# Substitutions in a minibinder against a Prevotellaceae DUF4783 domain-containing protein

Target sequence: MKKLLIALAMFASLSASAKQDADVLGVAFGSTCEETVQKLSKDYGTPKTQSADKLVYLNEMFEGFKADRVELGFQEVQGTTKLNQARFYFVCPSKAAAIAKMKSLAKKMETHYSVSYDEEDGGTAFYKGGSSPLGIGSLFTIFVSPYQGKWTCQLRYGKFQY

Starting minibinder: QSLSEEEEEEEEEEEEEEEEMDEEFRRNQEKREEIRDIIYILKQIKKKLESIGSPEAEFLIQIIERAIQELRQLERQLDQEAQ

Backbone model:
Amino acid sequence: MKKLLIALAMFASLSASAKQDADVLGVAFGSTCEETVQKLSKDYGTPKTQSADKLVYLNEMFEGFKADRVELGFQEVQGTTKLNQARFYFVCPSKAAAIAKMKSLAKKMETHYSVSYDEEDGGTAFYKGGSSPLGIGSLFTIFVSPYQGKWTCQLRYGKFQY
Amino acid sequence: QSLSEEEEEEEEEEEEEEEEMDEEFRRNQEKREEIRDIIYILKQIKKKLESIGSPEAEFLIQIIERAIQELRQLERQLDQEAQ
């Protein structure tokens, strides 16, 4: 019991550190879907798909990289929507090409954020960087995964819980 | 023609099966991503506890290391199911 109370105090202290502003494509996490569409309209135009909880754009640029697909996700909170996730898909001709893309993207993200490398058992590598706007965890992850039968490098922000 | 109608029904059935498999793969992938995010958070907490260095912090580090191991095992099981 005493050790659990001390542990809870330590976790509370860790959770109370550093709440930071965070954005993707110049749009703050927590923005409404309408605000997000408006802010992206200059650079991304009209979304391919727009629903209450998701926006999809195709063939758009991210920091000099062409993303074949960009997904923006929203959480409904008390009758409004809040941007809480973004995912960029970079289709590649092979796993090796996707790994190379992942490393290049991580290097680009290092110009803006602290980025760390990690490797799962079995050799799957990924990068995590930045700080969650909610006080714990990373802002984004960069990794390789198949998508619809093709190798992709993916950059995923979130998913944050408001 | 009746052959054309039968081919249409077969194609619709195959598309529904592919959508169900795609959704199952996507849910599995999202679970694996969530597990990796949790492991990352646990590693951050472990680092902060290491800097504290107290006996209580060392006890919590042992618990965290076990949780990470169990989560990696779950991730491996999900990865095998997706193959």

All structures and binding effects here are model predictions, not experimental findings.

## Asp37Gln, Lys43Arg, Lys48Met and Glu56Gly

Is binding lower or higher after these binder substitutions?

Prediction: Much lower, so the starting design remains the parent, the best design so far. In its second helix, Asp37 forms salt bridges with target Lys128 and Arg156, Lys43 pairs with target Asp118, and Lys48 rests against target Leu14. Glu56, in the third helix, meets target Ile6. The mutant cannot be placed reliably. Neutralizing Asp37 is a plausible cause, but no substitution is isolated.

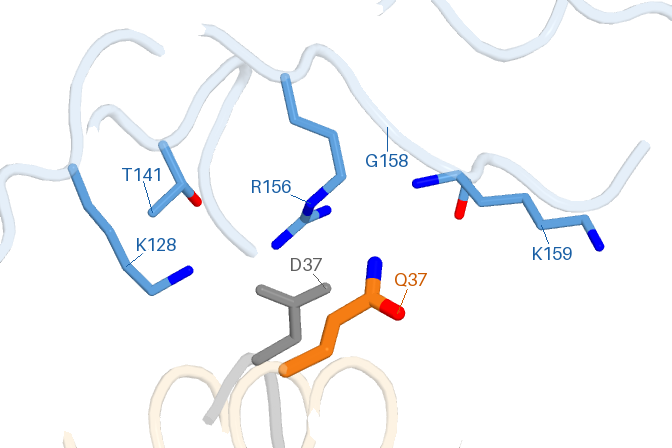
Asp37Gln laid onto the parent's pose near target Lys128 and Arg156, with the old side chain gray, the new one orange and target residues blue. Throughout, dashed lines are the polar contacts of just the one model drawn; some don't hold up in repeat predictions, and the text doesn't count them.

## Ser2Glu and Asp22Asn

Is this pair favourable for binding?

Prediction: Neutral, and the parent stays. Both binder positions lie in loops and make no lasting target contact before or after, which probably explains why their charge matters little.

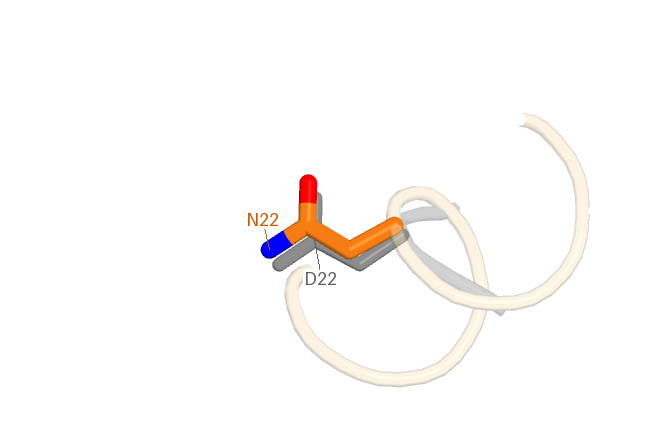
Asp22Asn, with no target residue close enough to draw.

## Arg36Ile and Glu75Arg

Would these substitutions mature affinity?

Prediction: Yes, and the mutant becomes the parent. Binder position 36 trades a salt bridge with target Glu120 for nonpolar contact with target Phe126. In the third helix, Arg75 replaces a glutamate uncomfortably close to target Glu120, forming a salt bridge and a backbone hydrogen bond with target Asp121. Either the packing or the better charge match could drive the gain.

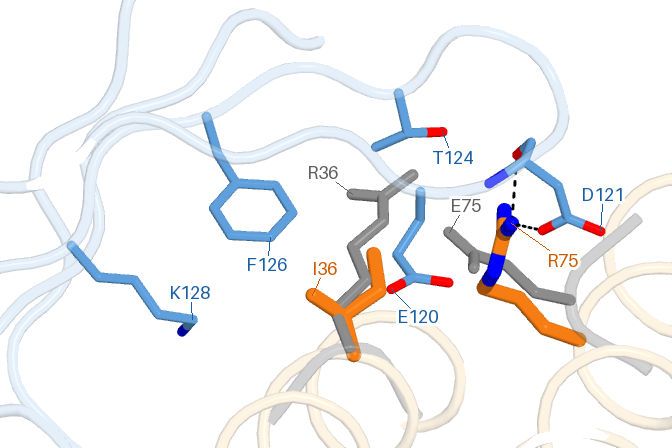
Arg36Ile and Glu75Arg near target Glu120, Asp121 and Phe126.

## Glu33Tyr and Tyr40Thr

Does this pair lower or raise binding?

Prediction: It lowers binding sharply, and the parent stays. In the binder's second helix, Glu33 pairs with target Arg87 and Arg156, while Tyr40 lies against target Phe126 and Lys128 and hydrogen-bonds to target Ser116. The mutant has no dependable binding geometry, perhaps from losing the charge, the ring or both.

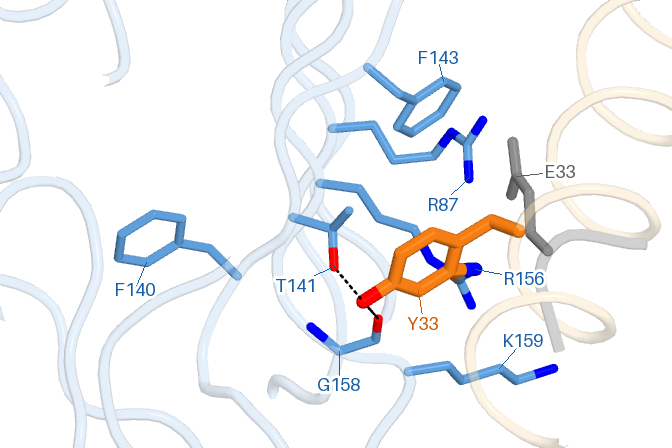
Glu33Tyr near target Arg87, Phe143 and Arg156.

## Asp37Trp and Lys43Asn

Could these substitutions be called favourable?

Prediction: No, strongly unfavourable; the parent is kept. Binder Asp37 can no longer pair with target Lys128 and Arg156, nor binder Lys43 with target Asp118 and Glu120, because both replacements are uncharged. The model finds no convincing placement, and tryptophan's bulk may add to the problem.

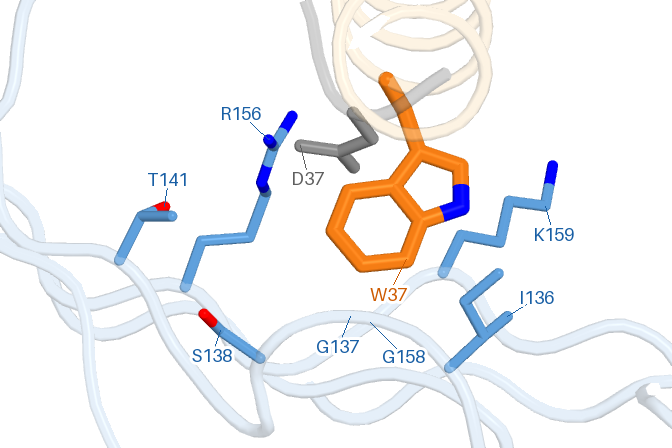
Asp37Trp near target Ile136, Gly137 and Arg156.

## Lys43Arg and Glu56Asp

Is this an affinity-maturing pair?

Prediction: No, it erodes affinity, and the parent stays. Binder Arg43 only grazes target Tyr117 and Asp118, losing lysine's salt bridges, while the shorter binder Asp56 leaves target Ile6. The binder also shifts. Both charges are preserved, so side-chain shape and reach seem to matter too.

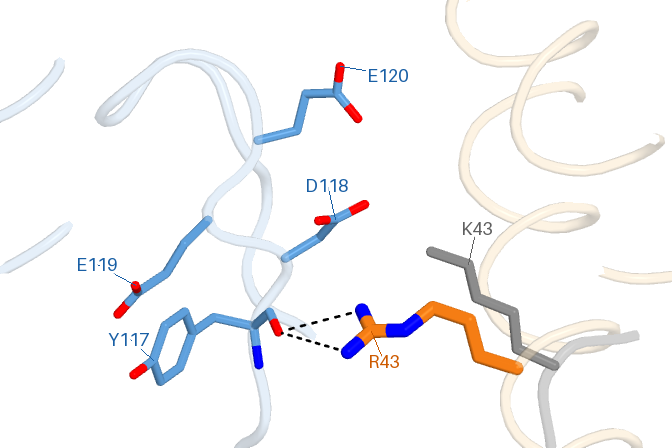
Lys43Arg near target Tyr117, Asp118 and Glu120.

## Lys43Trp, Gln44Leu, Ile45Leu and Glu56Pro

Is binding lower or higher in this mutant?

Prediction: Lower, so the parent stays. The binder shifts, and none of the new residues holds a target contact. Position 43 loses its salt bridges, position 45 leaves target Phe11 and position 56 leaves target Ile6; Gln44 has no steady partner in the parent. New contacts with target Phe143 and Ser145 apparently fail to compensate.

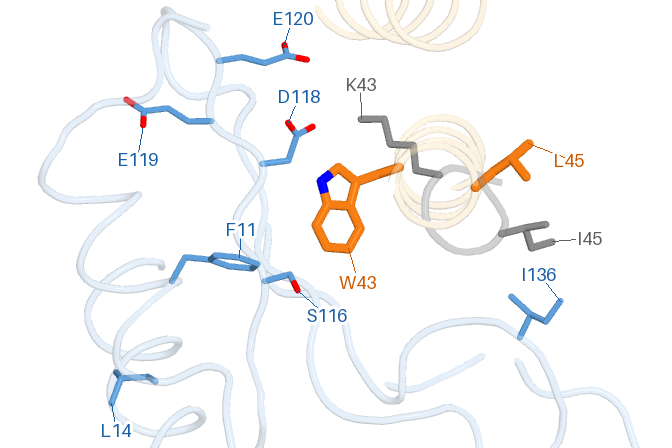
Lys43Trp and Ile45Leu near target Asp118, Glu120 and Phe11.

## Glu15Leu and Tyr40Trp

Do these substitutions favour binding?

Prediction: Yes, and this mutant is the new parent. Binder Trp40 gives up tyrosine's hydrogen bond to target Ser116, but keeps target Phe126 and Lys128 and extends to target Asp118, Gly137 and Ser138. Position 15, in the binder's first helix, has no steady contact either way. The broader ring is the likelier contributor, though it is not tested alone.

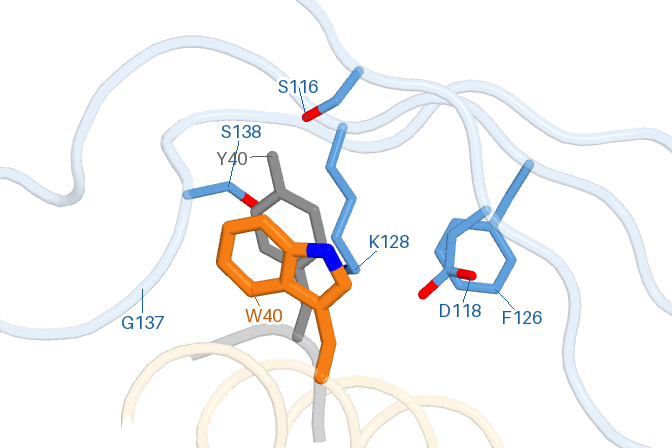
Tyr40Trp near target Asp118, Phe126 and Lys128.

## Glu33Pro and Leu49Trp

Would this pair count as affinity-maturing?

Prediction: No, it erodes affinity severely, and the parent stays. No reliable complex emerges. Proline removes the binder's salt bridges to target Arg87 and Arg156 and may distort the second helix. Tryptophan could also crowd the spot where binder Leu49 meets target Met10.

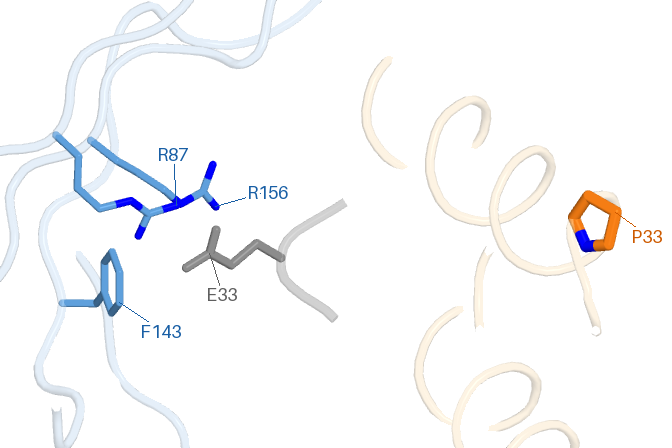
Glu33Pro laid onto the parent's pose near target Arg87, Phe143 and Arg156.

## Ile45Leu and Leu49Met

Does binding fall or rise with this pair?

Prediction: Neither; it is essentially the same, and the parent stays. Binder position 45 loses contact with target Phe11 and Leu14, and position 49 with target Met10. These contacts with the target's N-terminal helix therefore seem to contribute little.

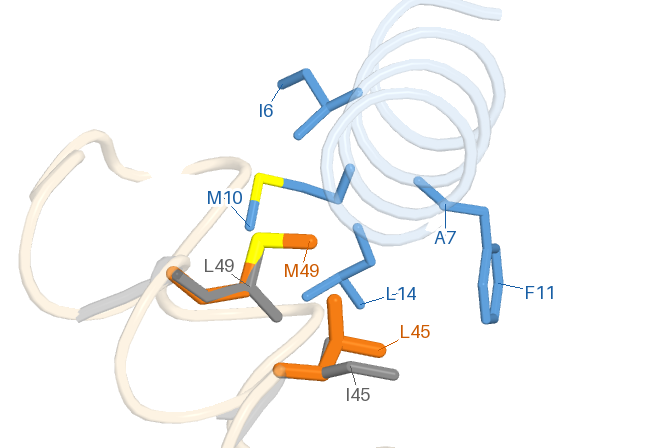
Ile45Leu and Leu49Met near target Met10, Phe11 and Leu14.

## Glu33Lys and Arg75Phe

Are these substitutions favourable for binding?

Prediction: No, strongly unfavourable, so the parent is kept. The mutant's placement is unreliable. Binder Lys33 puts a positive charge where glutamate pairs with target Arg87 and Arg156. Binder Phe75 cannot reproduce arginine's polar bonds to target Asp121 and Thr124. Either mismatch could be responsible.

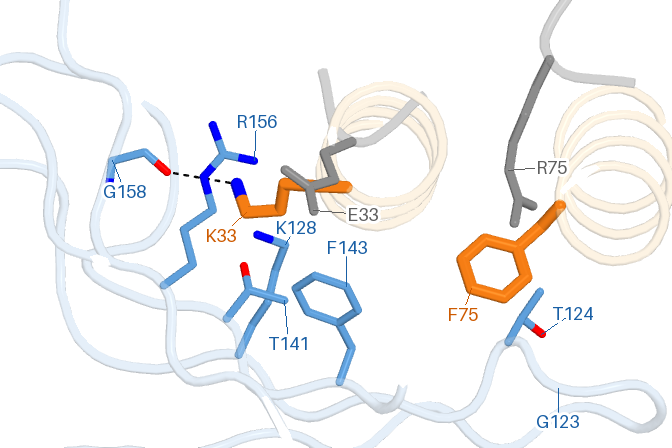
Glu33Lys and Arg75Phe near target Arg156, Phe143 and Thr124.

## Gln29His, Ile52Tyr and Leu60Lys

Does this combination mature affinity?

Prediction: Yes, and it becomes the parent. Binder His29 only brushes target Ser145 and Pro146, and the glutamine it replaces is similarly loose. Position 52 leaves target Met10, and position 60 loses faint contact with the same target helix. The binder shifts, bringing its Arg32 into a hydrogen bond with target Thr124 and its Glu33 against target Phe143. The substituted residues' own contacts do not explain the gain.

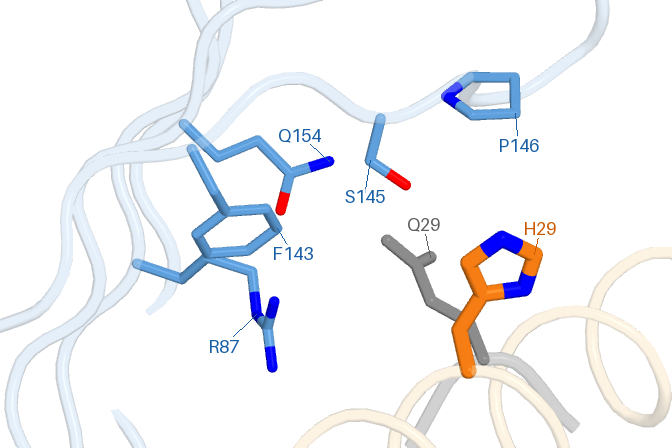
Gln29His near target Ser145 and Pro146.

## His29Lys and Lys48Arg

Is binding lower or higher after this pair?

Prediction: Essentially unchanged, and the parent stays. Binder Lys29 replaces histidine's light touch with hydrogen bonds to target Ser145 and the backbone of target Pro146. Binder position 48, previously free, now skims target Phe11. The binder shifts and its Glu33 leaves target Phe143, possibly offsetting the new bonds.

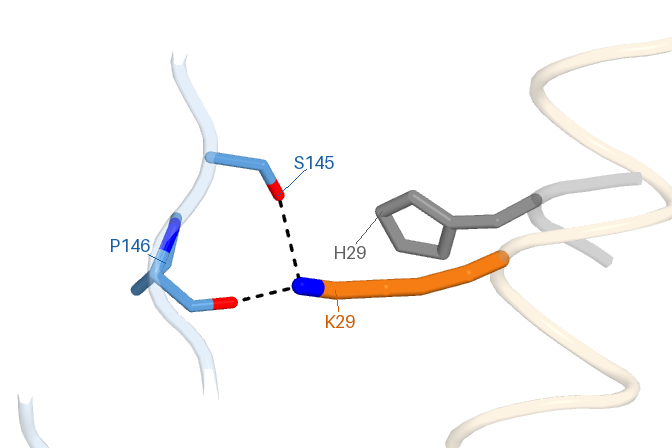
His29Lys near target Ser145 and Pro146.

## Glu16Leu, Glu18Met, Glu19Phe and His29Lys

Is this combination favourable for binding?

Prediction: Yes, and the mutant becomes the parent. Glutamates in the binder's first helix with no steady contacts give way to nonpolar residues that engage the target. Leu16 meets target Lys48 and Leu58. Met18 lies against target Val91, Tyr147 and Lys150, and makes a backbone hydrogen bond with target Gln148. Phe19 settles among target Arg69, Tyr89, Val91 and Tyr147.

Nearby, binder Leu15 now reaches target Asp68, and binder Glu12 pairs with target Lys48. Binder Lys29 makes the same bonds as in the preceding neutral mutant, so the new nonpolar patch is the likelier source of the gain.

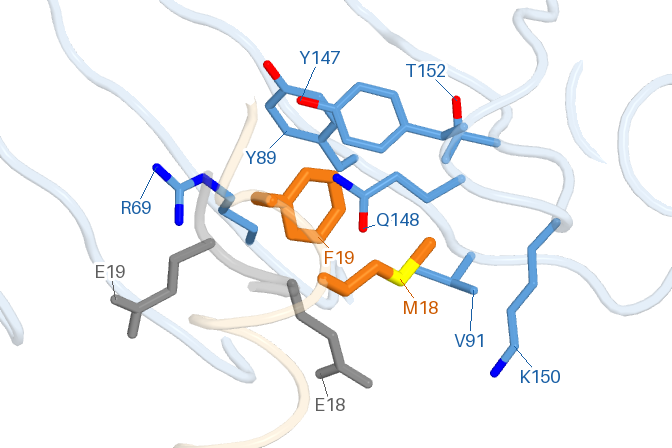
Glu19Phe and Glu18Met near target Tyr89, Val91 and Tyr147, with the old binder laid onto the new pose.

## Leu15Lys and Glu33Met

Would these substitutions be considered affinity-maturing?

Prediction: No, they erode affinity, and the parent stays. Binder Lys15 keeps leucine's contacts with target Leu58 and Asp68, adding a salt bridge to the latter and a hydrogen bond to target Asn59. Binder Met33 still touches target Phe143 but loses the salt bridges to target Arg87 and Arg156. That loss probably outweighs the additions, although binder Met18 also slips from target Val91 and Lys150.

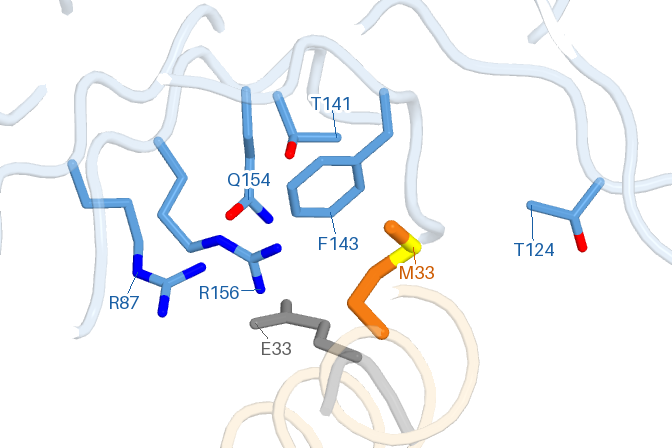
Glu33Met near target Arg87, Phe143 and Arg156.

## The best design

The best design is the mutant that adds Glu16Leu, Glu18Met, Glu19Phe and His29Lys. It also inherits Glu15Leu, Arg36Ile, Tyr40Trp, Ile52Tyr, Leu60Lys and Glu75Arg. It is predicted to bind far better than the starting design, with a confidently modelled interface.

Final sequence: QSLSEEEEEEEEEELLEMFEMDEEFRRNKEKREEIIDIIWILKQIKKKLESYGSPEAEFKIQIIERAIQELRQLRRQLDQEAQ

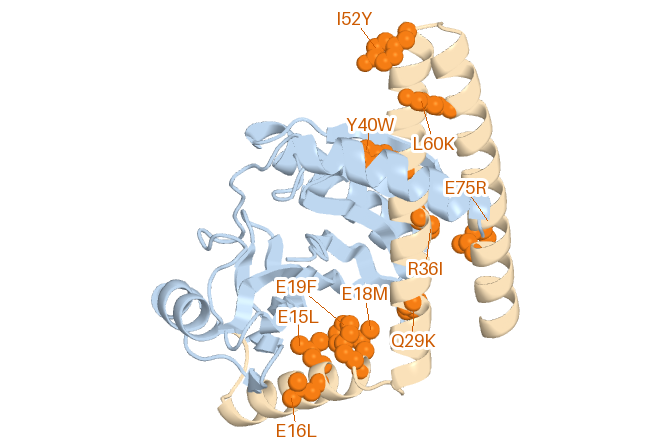
The final complex, with the target pale blue, the binder pale orange and side chains that differ from the start as orange spheres.

## What this target wants

The predictions favour acidic binder residues at 33 and 37, facing target Arg87, Lys128 and Arg156. They also favour lysine at binder position 43, near target Asp118, and arginine at 75, beside target Asp121.

Alongside these charges, the favoured binder has isoleucine at 36 and tryptophan at 40 over target Phe126. Nonpolar residues at binder positions 16, 18 and 19 extend the interface across target Leu58, Tyr89, Val91 and Tyr147. Contacts from binder positions 45 and 49 appear less important.

Avoid removing the negative charge at binder position 33 or 37, or replacing binder Lys43, even with arginine. Every such mutant is predicted to bind worse, though each carries other substitutions that may share the blame.